# Stepwise redesign of a minibinder against an HK97 gp10 family phage protein

The target was an HK97 gp10 family phage protein from Actinomycetota, or possibly one domain of it: MSNERSQREQDARRRLDMVAAAARNESAAAQVLVDEFVAEAKRRGLRPEPLQAVLLNGTRVKSDQEGWYLNSRRTLAIAPDGRFFQLLATGSFLTRFTGVRLHPSPPPIEVGRGGRDGETGDLKDFLARTLDEYSRRQA

The starting design was an 86-residue, three-helix minibinder: RRRRRRFRRLIREYMNQLRSRLNRIVEMLESGEDKEEIRREAYELRPFSQQFQYEERRYGGSDDEEMDDFFDYFEEMIEDILELID

The predicted pose of the binder on its target:
Amino acid sequence: MSNERSQREQDARRRLDMVAAAARNESAAAQVLVDEFVAEAKRRGLRPEPLQAVLLNGTRVKSDQEGWYLNSRRTLAIAPDGRFFQLLATGSFLTRFTGVRLHPSPPPIEVGRGGRDGETGDLKDFLARTLDEYSRRQA
Amino acid sequence: RRRRRRFRRLIREYMNQLRSRLNRIVEMLESGEDKEEIRREAYELRPFSQQFQYEERRYGGSDDEEMDDFFDYFEEMIEDILELID
């Protein structure tokens, strides 16, 4: 019994170590791009805006974060401190009044994996487009 | 009907979000962050996954092997994380 538990814990640790290594490699490359975006956005004086989350029924609700939306569906965003946010959330009727707390996530190197055309592509391209969009809107 | 169509358009984003948040928890565990923070994140993520799985059964396509594999993977990873911090 204790030997079986110890073996399961070793197997679990081994699996998690593999997952962590792969996640670190992808997110490290993506985070460099995110940090460059944040530096450029600040250099241009681009003001972050309040971020809204999207509930499963499509409703937009307030959140506790500010930043810049990265995609046309406004489901991804970057905060001025370099954190990456995914804006899909769950909630109840009361959530439209209380809002949600967003959780930062490691950024992906490819946005919208498995999605439709125009909502997928390299993170680098989405970041460049976002800089241009906010520059035009706030000019 | 509109709810079903909207959900189907966002299925991949929900899956990607769950995977990303799961990976964040794994990174927290590896970096030695506080076990209570890790437990809280895992407990917050599990209901999100359960609600998504429920909606996927109601509004998603039938016979989606990729989604079934993802939910099995997700549950196994969460169980592994919680076991390691107990």

The site had two parts. A target helix presented the nonpolar A12, L16 and V19, bordered by the charged R15 and R24, to binder helix 3 and the end of helix 1. Target strands and loops, including L56, R73, Q86 to T90 and a glycine-rich stretch around G114, met helix 2 and the earlier turns of helix 1.

Structures and effects on binding were computed rather than measured, each verdict reflecting how a structure prediction model rated the interface. Each variant was built on and compared with the best design so far, called the reference, and its changes were kept only if it became the new reference. Below, residues belong to the binder unless assigned to the target.

## 1. Q17->W + E30->L

In helix 1, Q17 lay against target Q86 and L88, while E30 touched target A20 and formed a salt bridge with target R24. The predicted effect was positive, and this variant became the reference. W17 retained the hydrogen bond to the target's L88 backbone, L30 met target R13 and D17, and E27 took over the salt bridge. Either new side chain may have buried more nonpolar surface.

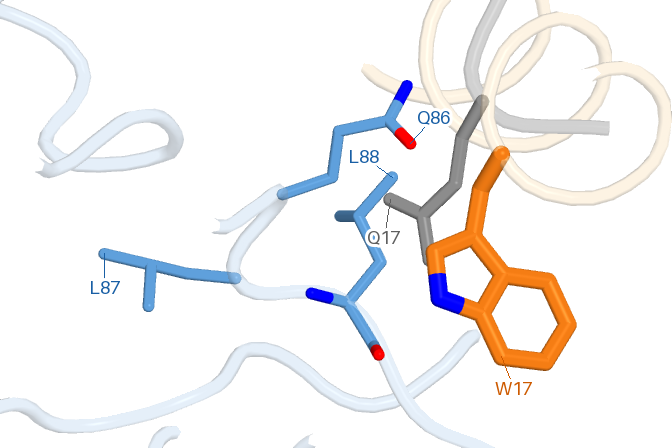
Q17->W beside target Q86, L87 and L88, with the old side chain gray, the new one orange and target residues blue. Only one of the repeated predictions is pictured each time, with dashes for its possible hydrogen bonds; the text follows the consensus of the predictions, so the two can differ.

## 2. R9->T + W17->N + E27->D

R9 had contacted target R73, W17 had covered target Q86 and L88, and E27 had paired with target R24. The variant was predicted to be strongly deleterious. The binder could not be placed reliably, so its contacts were unknown, although loss of the large indole ring was a plausible contributor.

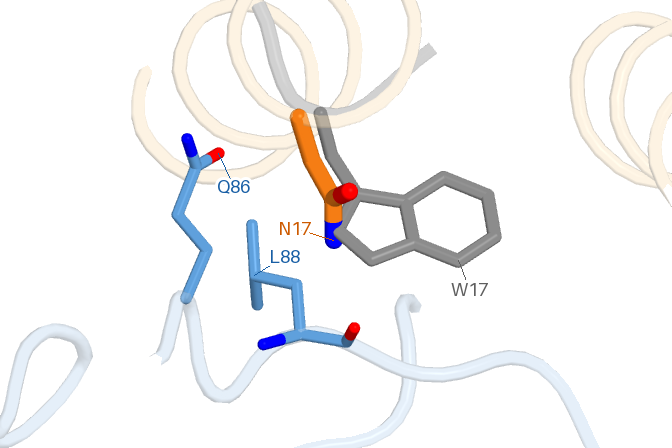
W17->N with target Q86 and L88.

## 3. N23->K + L29->H + F48->M

N23 had grazed target V19 and A23, L29 had rested on target L16, and F48, in helix 2, on target T90. The modelled interface deteriorated. K23 paired with target E26 but approached target R113, H29 scarcely reached target L16, and M48 stayed on target T90. Charge repulsion or poorer nonpolar packing may have outweighed the new salt bridge.

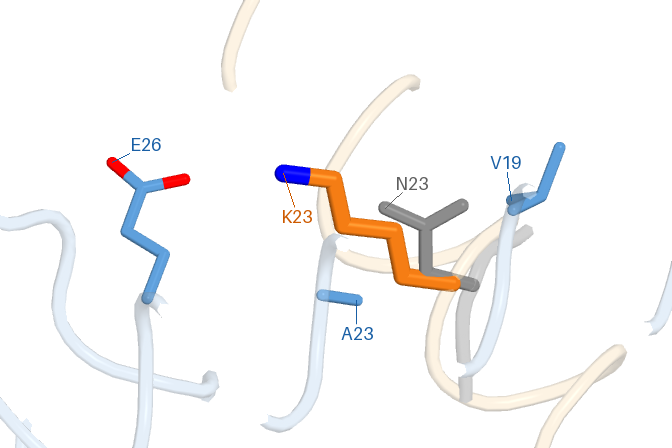
N23->K with target V19, A23 and E26.

## 4. R9->E + D64->R + L84->V

R9 had sat close to the similarly charged target R73. In helix 3, D64 had no lasting partner, while L84 touched target E9, A12, R13 and L16. This variant was far superior by the score and became the reference. Binder E9 lay against target R73, V84 kept target A12 and R13, and D80 and I81 gained target L16. Relief of repulsion and closer seating of helix 3 were both possible causes.

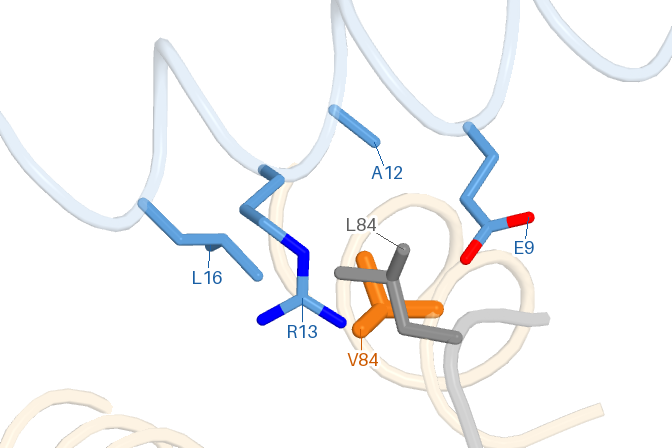
L84->V with target E9, A12, R13 and L16.

## 5. R12->D + W17->V + G61->E

R12 had lain along target R113 and G114, W17 on target Q86 and L88, and the backbone of loop residue G61 had bonded to target R116. The combination was predicted to be harmful. D12 formed a salt bridge with target R116, but E61 lost contact and V17 lacked the hydrogen bond to target L88. These losses probably exceeded the gain.

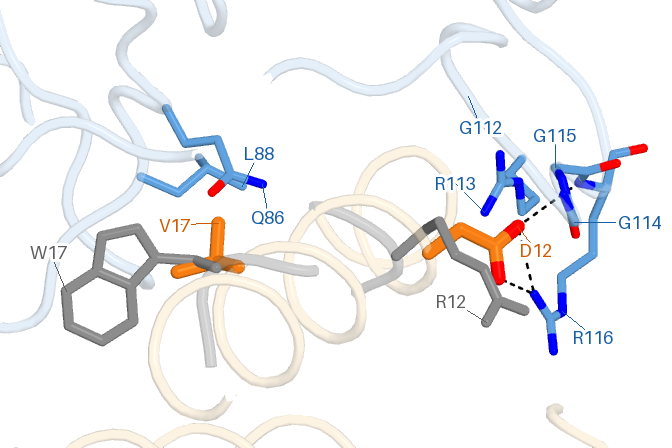
R12->D + W17->V with target Q86, L88 and G112 to R116.

## 6. R3->W + R6->Y + D80->E

R3 had brushed target N57, R6 had bonded to the target's G58 backbone, and D80 had touched target A12 and L16 while pairing with target R15. The predicted effect was strongly negative. W3 and Y6 rested on target N57 and G58, respectively. E80 kept the salt bridge but left target L16, and E83 lost packing nearby, suggesting that the longer acid disturbed helix 3.

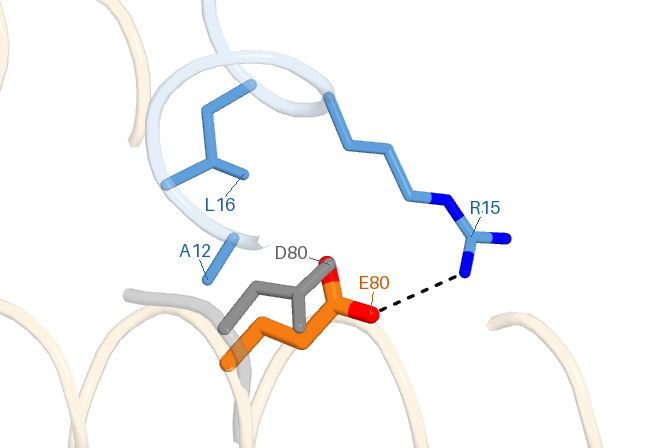
D80->E with target A12, R15 and L16.

## 7. F48->H + D80->M

F48 had spanned target L56 and T90, and D80 had paired with target R15. The result was inferior by the score. H48 hydrogen-bonded to target T90 but left target L56, while M80 preserved packing without the salt bridge. Either the lost hydrophobic contact or the lost charge pair could have been responsible.

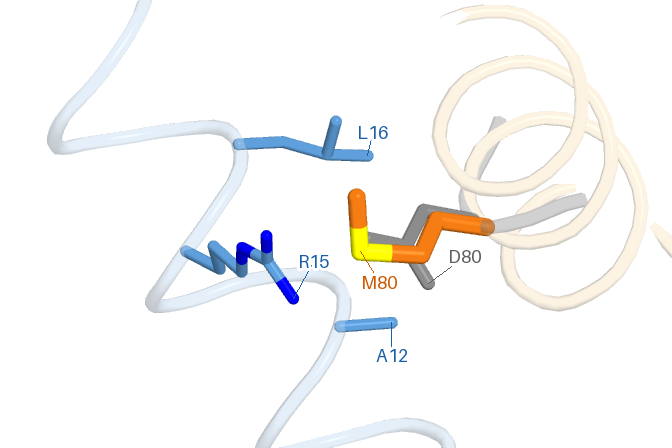
D80->M with target A12, R15 and L16.

## 8. R6->N + G61->E + D80->F

R6, G61 and D80 had made polar interactions with target G58, R116 and R15, respectively. The modelled interface deteriorated sharply. Those bonds all disappeared, and although F80 covered target A12, R15 and L16, neighbouring M77 lost target L16 and V19. The bulky ring may have displaced helix 3, compounding the polar losses.

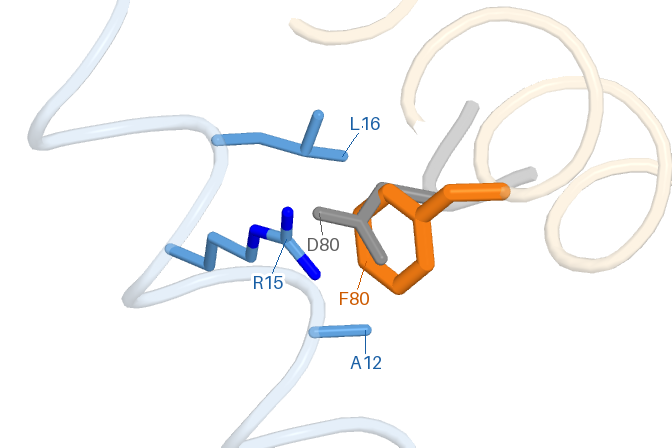
D80->F with target A12, R15 and L16.

## 9. R12->K + E27->D + D80->A

R12 had contacted target R113 and G114, while E27 and D80 had paired with target R24 and R15. Together the changes were predicted to be deleterious. K12 bonded to the target's G114 backbone, but both salt bridges vanished. Aspartate was apparently too short at position 27, and alanine offered no charge at 80.

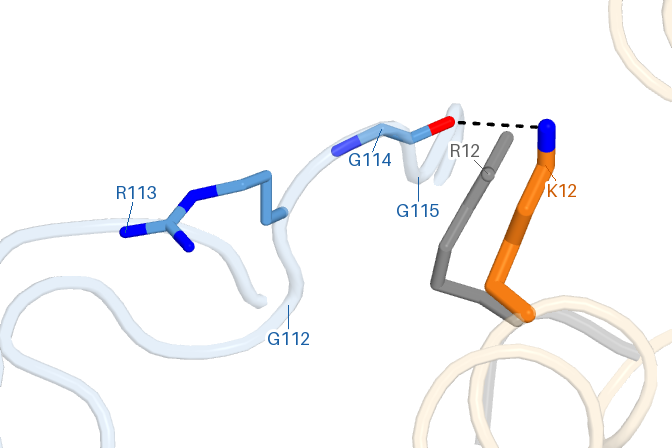
R12->K with target G112 to G115.

## 10. N23->S + F48->V + Y73->A

N23 and Y73 had only skirted target V19, whereas F48 lay against target L56 and T90. The predicted effect was negative. S23 remained marginal, A73 had no stable contact, and V48 reached only target T90. Valine was probably too small to span the same patch as phenylalanine.

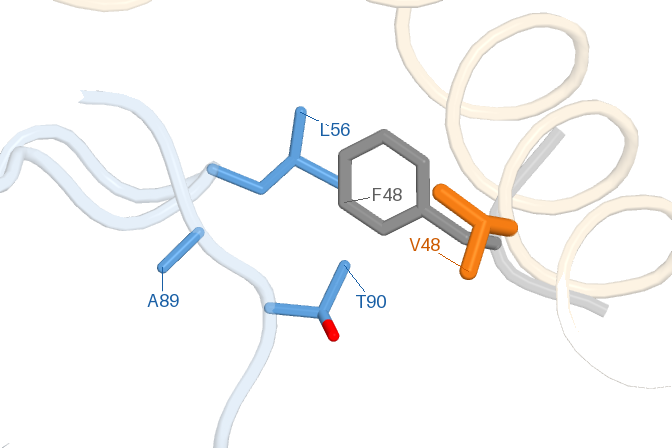
F48->V with target L56, A89 and T90.

## 11. R6->F + L10->N + E83->F

R6 had bonded to target G58, L10 had touched target V54, and E83 had met target A12 and paired with target R8. The modelled interface improved, making this the reference. F6 covered target V54 and G58, N10 made only slight contact, and F83 lay along target R5, R8 and E9. Aromatic packing, including against the aliphatic stems of charged side chains, may have repaid the lost polar bonds.

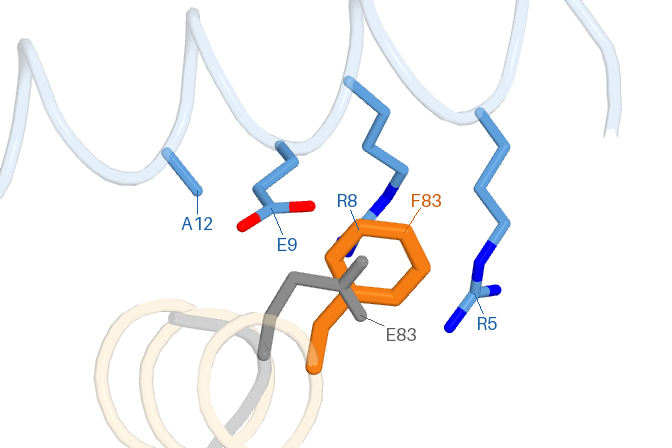
E83->F with target R5, R8, E9 and A12.

## 12. Y14->V + E56->D

Y14 had touched target L56 and L88 and bonded to the former's backbone; E56 had no steady partner. The pair was predicted to be neutral and was not kept. V14 hardly reached target L88, and D56 remained unengaged. New contacts from F6 to target L56 and N57, and from N10 to target R73, may have compensated.

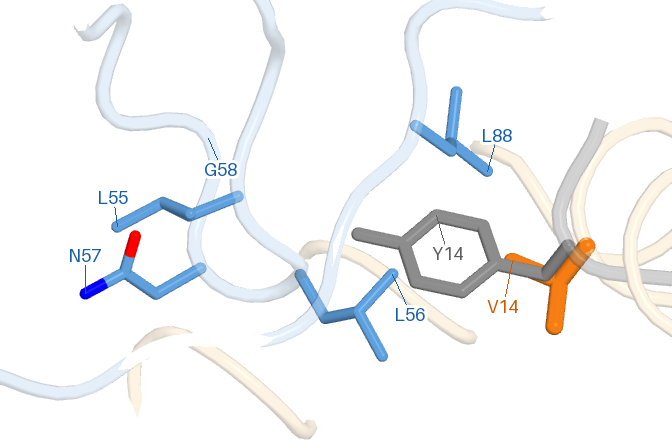
Y14->V with target L55 to G58 and L88.

## 13. R12->M + E79->D

R12 had rested on target G112 and G114, and E79 had grazed target R8. By the score, the variant was inferior. M12 kept only target G114, D79 lost contact, and E13 left target T75. Arginine's polar tip probably suited the exposed backbone of the glycine-rich loop better than methionine did.

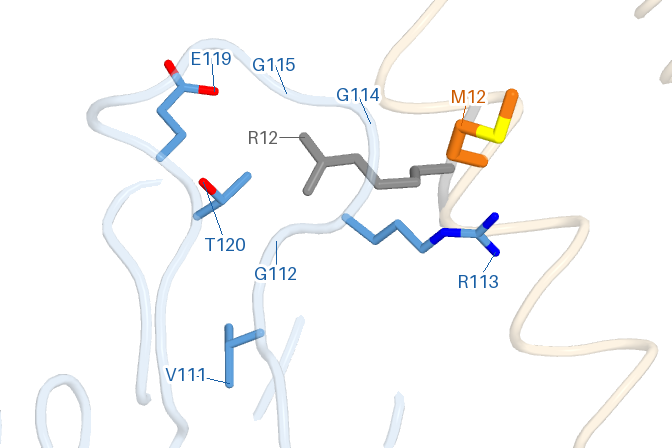
R12->M with target V111 to G115, E119 and T120.

## 14. R8->L + M15->R + N23->Y

Binder R8 and M15 had no persistent contacts, and N23 lay at the edge of target V19 and A23. The changes were predicted to be harmless but brought no gain, so the reference stood. Y23 settled against both target residues, while positions 8 and 15 stayed free. E76 and M77 lost target R15, possibly cancelling the added packing.

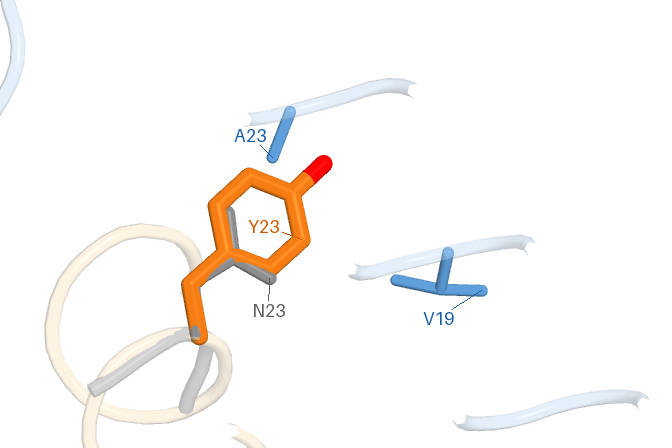
N23->Y with target V19 and A23.

## 15. E9->D + E13->Y + F83->W

The backbone of binder E9 had bonded to target R73, E13 had touched target T75, and F83 had covered target R5, R8 and E9. This variant was predicted to be very harmful. The replacements kept those contacts, and Y13 added target L76, although F52 lost target L56. The contacts did not explain so large a decline.

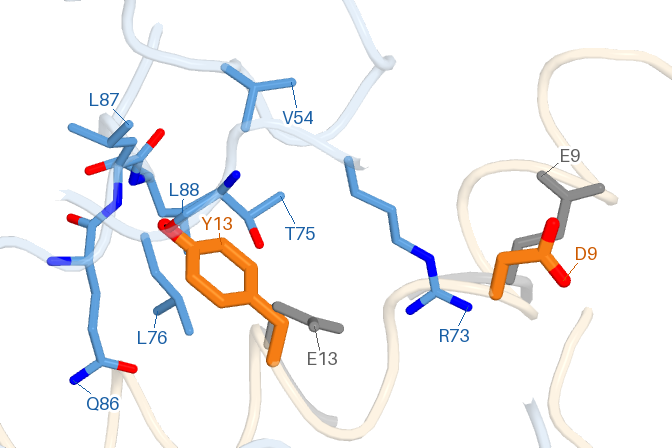
E13->Y + E9->D with target V54, R73, T75, L76 and Q86 to L88.

## 16. E27->D + L30->F + V84->A

E27 had paired with target R24, L30 had touched target D17, and V84 target R13. The outcome was far inferior by the score. F30 spread across target R13, L16, D17 and A20, but D27 lost the salt bridge and A84 made only glancing contacts. Shortening these side chains, or crowding by the ring, may have unsettled the fit along the target helix.

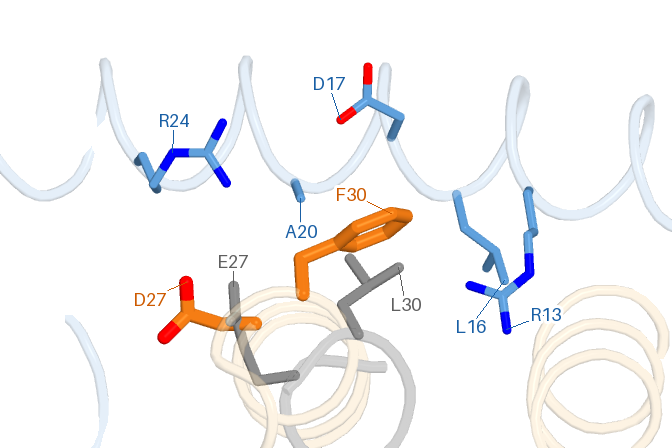
L30->F + E27->D with target R13, L16, D17, A20 and R24.

## 17. R3->A + N16->D + V26->I

R3 had contacted target N57, the N16 backbone had bonded to target Q86, and V26 had touched target L16. The set was predicted to be beneficial and was carried forward. A3 and D16 preserved their contacts, I26 extended to target V19, and R12 gained a bond to the target's R113 backbone. Fuller hydrophobic packing or reduced positive charge near an arginine-rich surface could have helped.

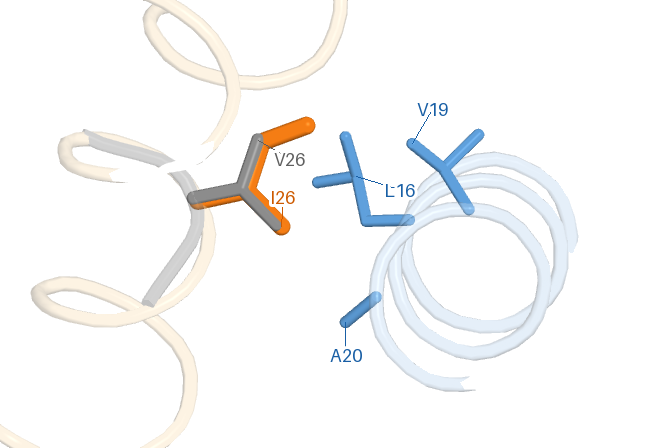
V26->I with target L16, V19 and A20.

## 18. E13->A + G60->V

E13 had lain against target T75 and L76, while loop residue G60 had no regular partner. The predicted effect was neutral, and neither change was retained. A13 still touched target T75, V60 stayed free, and D16 gained a bond to the target's G112 backbone. The glutamate thus appeared dispensable here.

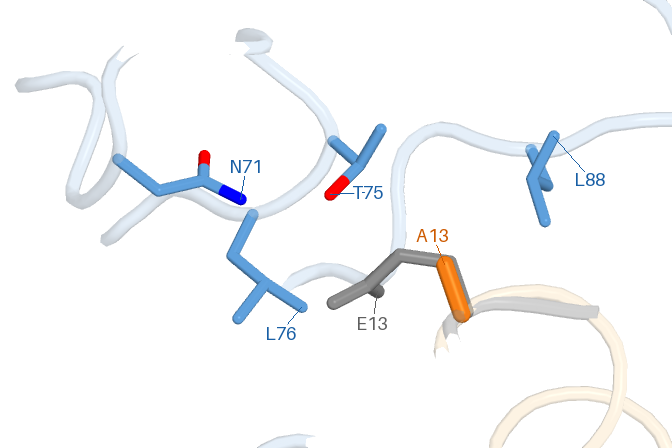
E13->A with target N71, T75, L76 and L88.

## The final design and the target's preferences

The best design was variant 17, which also carried the changes of variants 1, 4 and 11. Its interface was confidently predicted and far superior to the starting one by the score.

Its sequence was: RRARRFFRENIREYMDWLRSRLNRIIEMLLSGEDKEEIRREAYELRPFSQQFQYEERRYGGSDREEMDDFFDYFEEMIEDILFVID

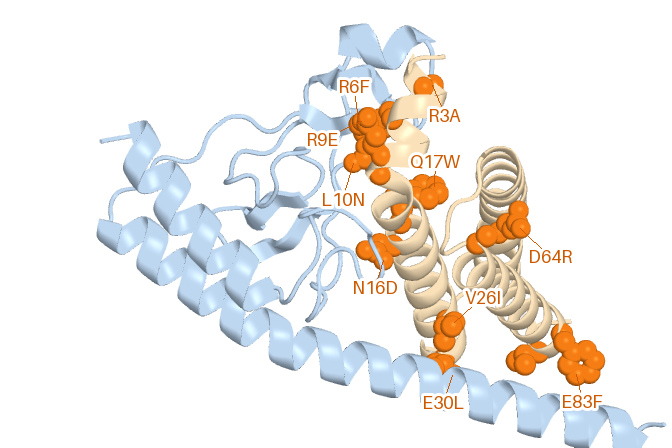
The final complex, with the target pale blue, the binder pale orange and side chains differing from the start as orange spheres.

Because changes always came in groups, preferences at single positions remained inferences. Along the target helix, the predictions favored nonpolar side chains: I26 against target L16 and V19, with L30, I81, F83 and V84 extending the contact. They also favored acids of particular lengths, E27 for target R24 and D80 for target R15. Across the strands and loops, they favored aromatic F6 on target V54, W17 on target L88, and F48 on target L56 and T90, together with R12 along the glycine-rich loop and glutamate rather than arginine at position 9, beside target R73.

The predictions argued against shortening E27, shrinking W17, putting glutamate at position 61, or replacing R12, F48 or D80, since every variant that did so fared worse. They tolerated alanine at 13, valine at 14 and tyrosine at 23. Extra bulk at 13, 30 or 80 appeared only in poorer variants, even where it added contacts.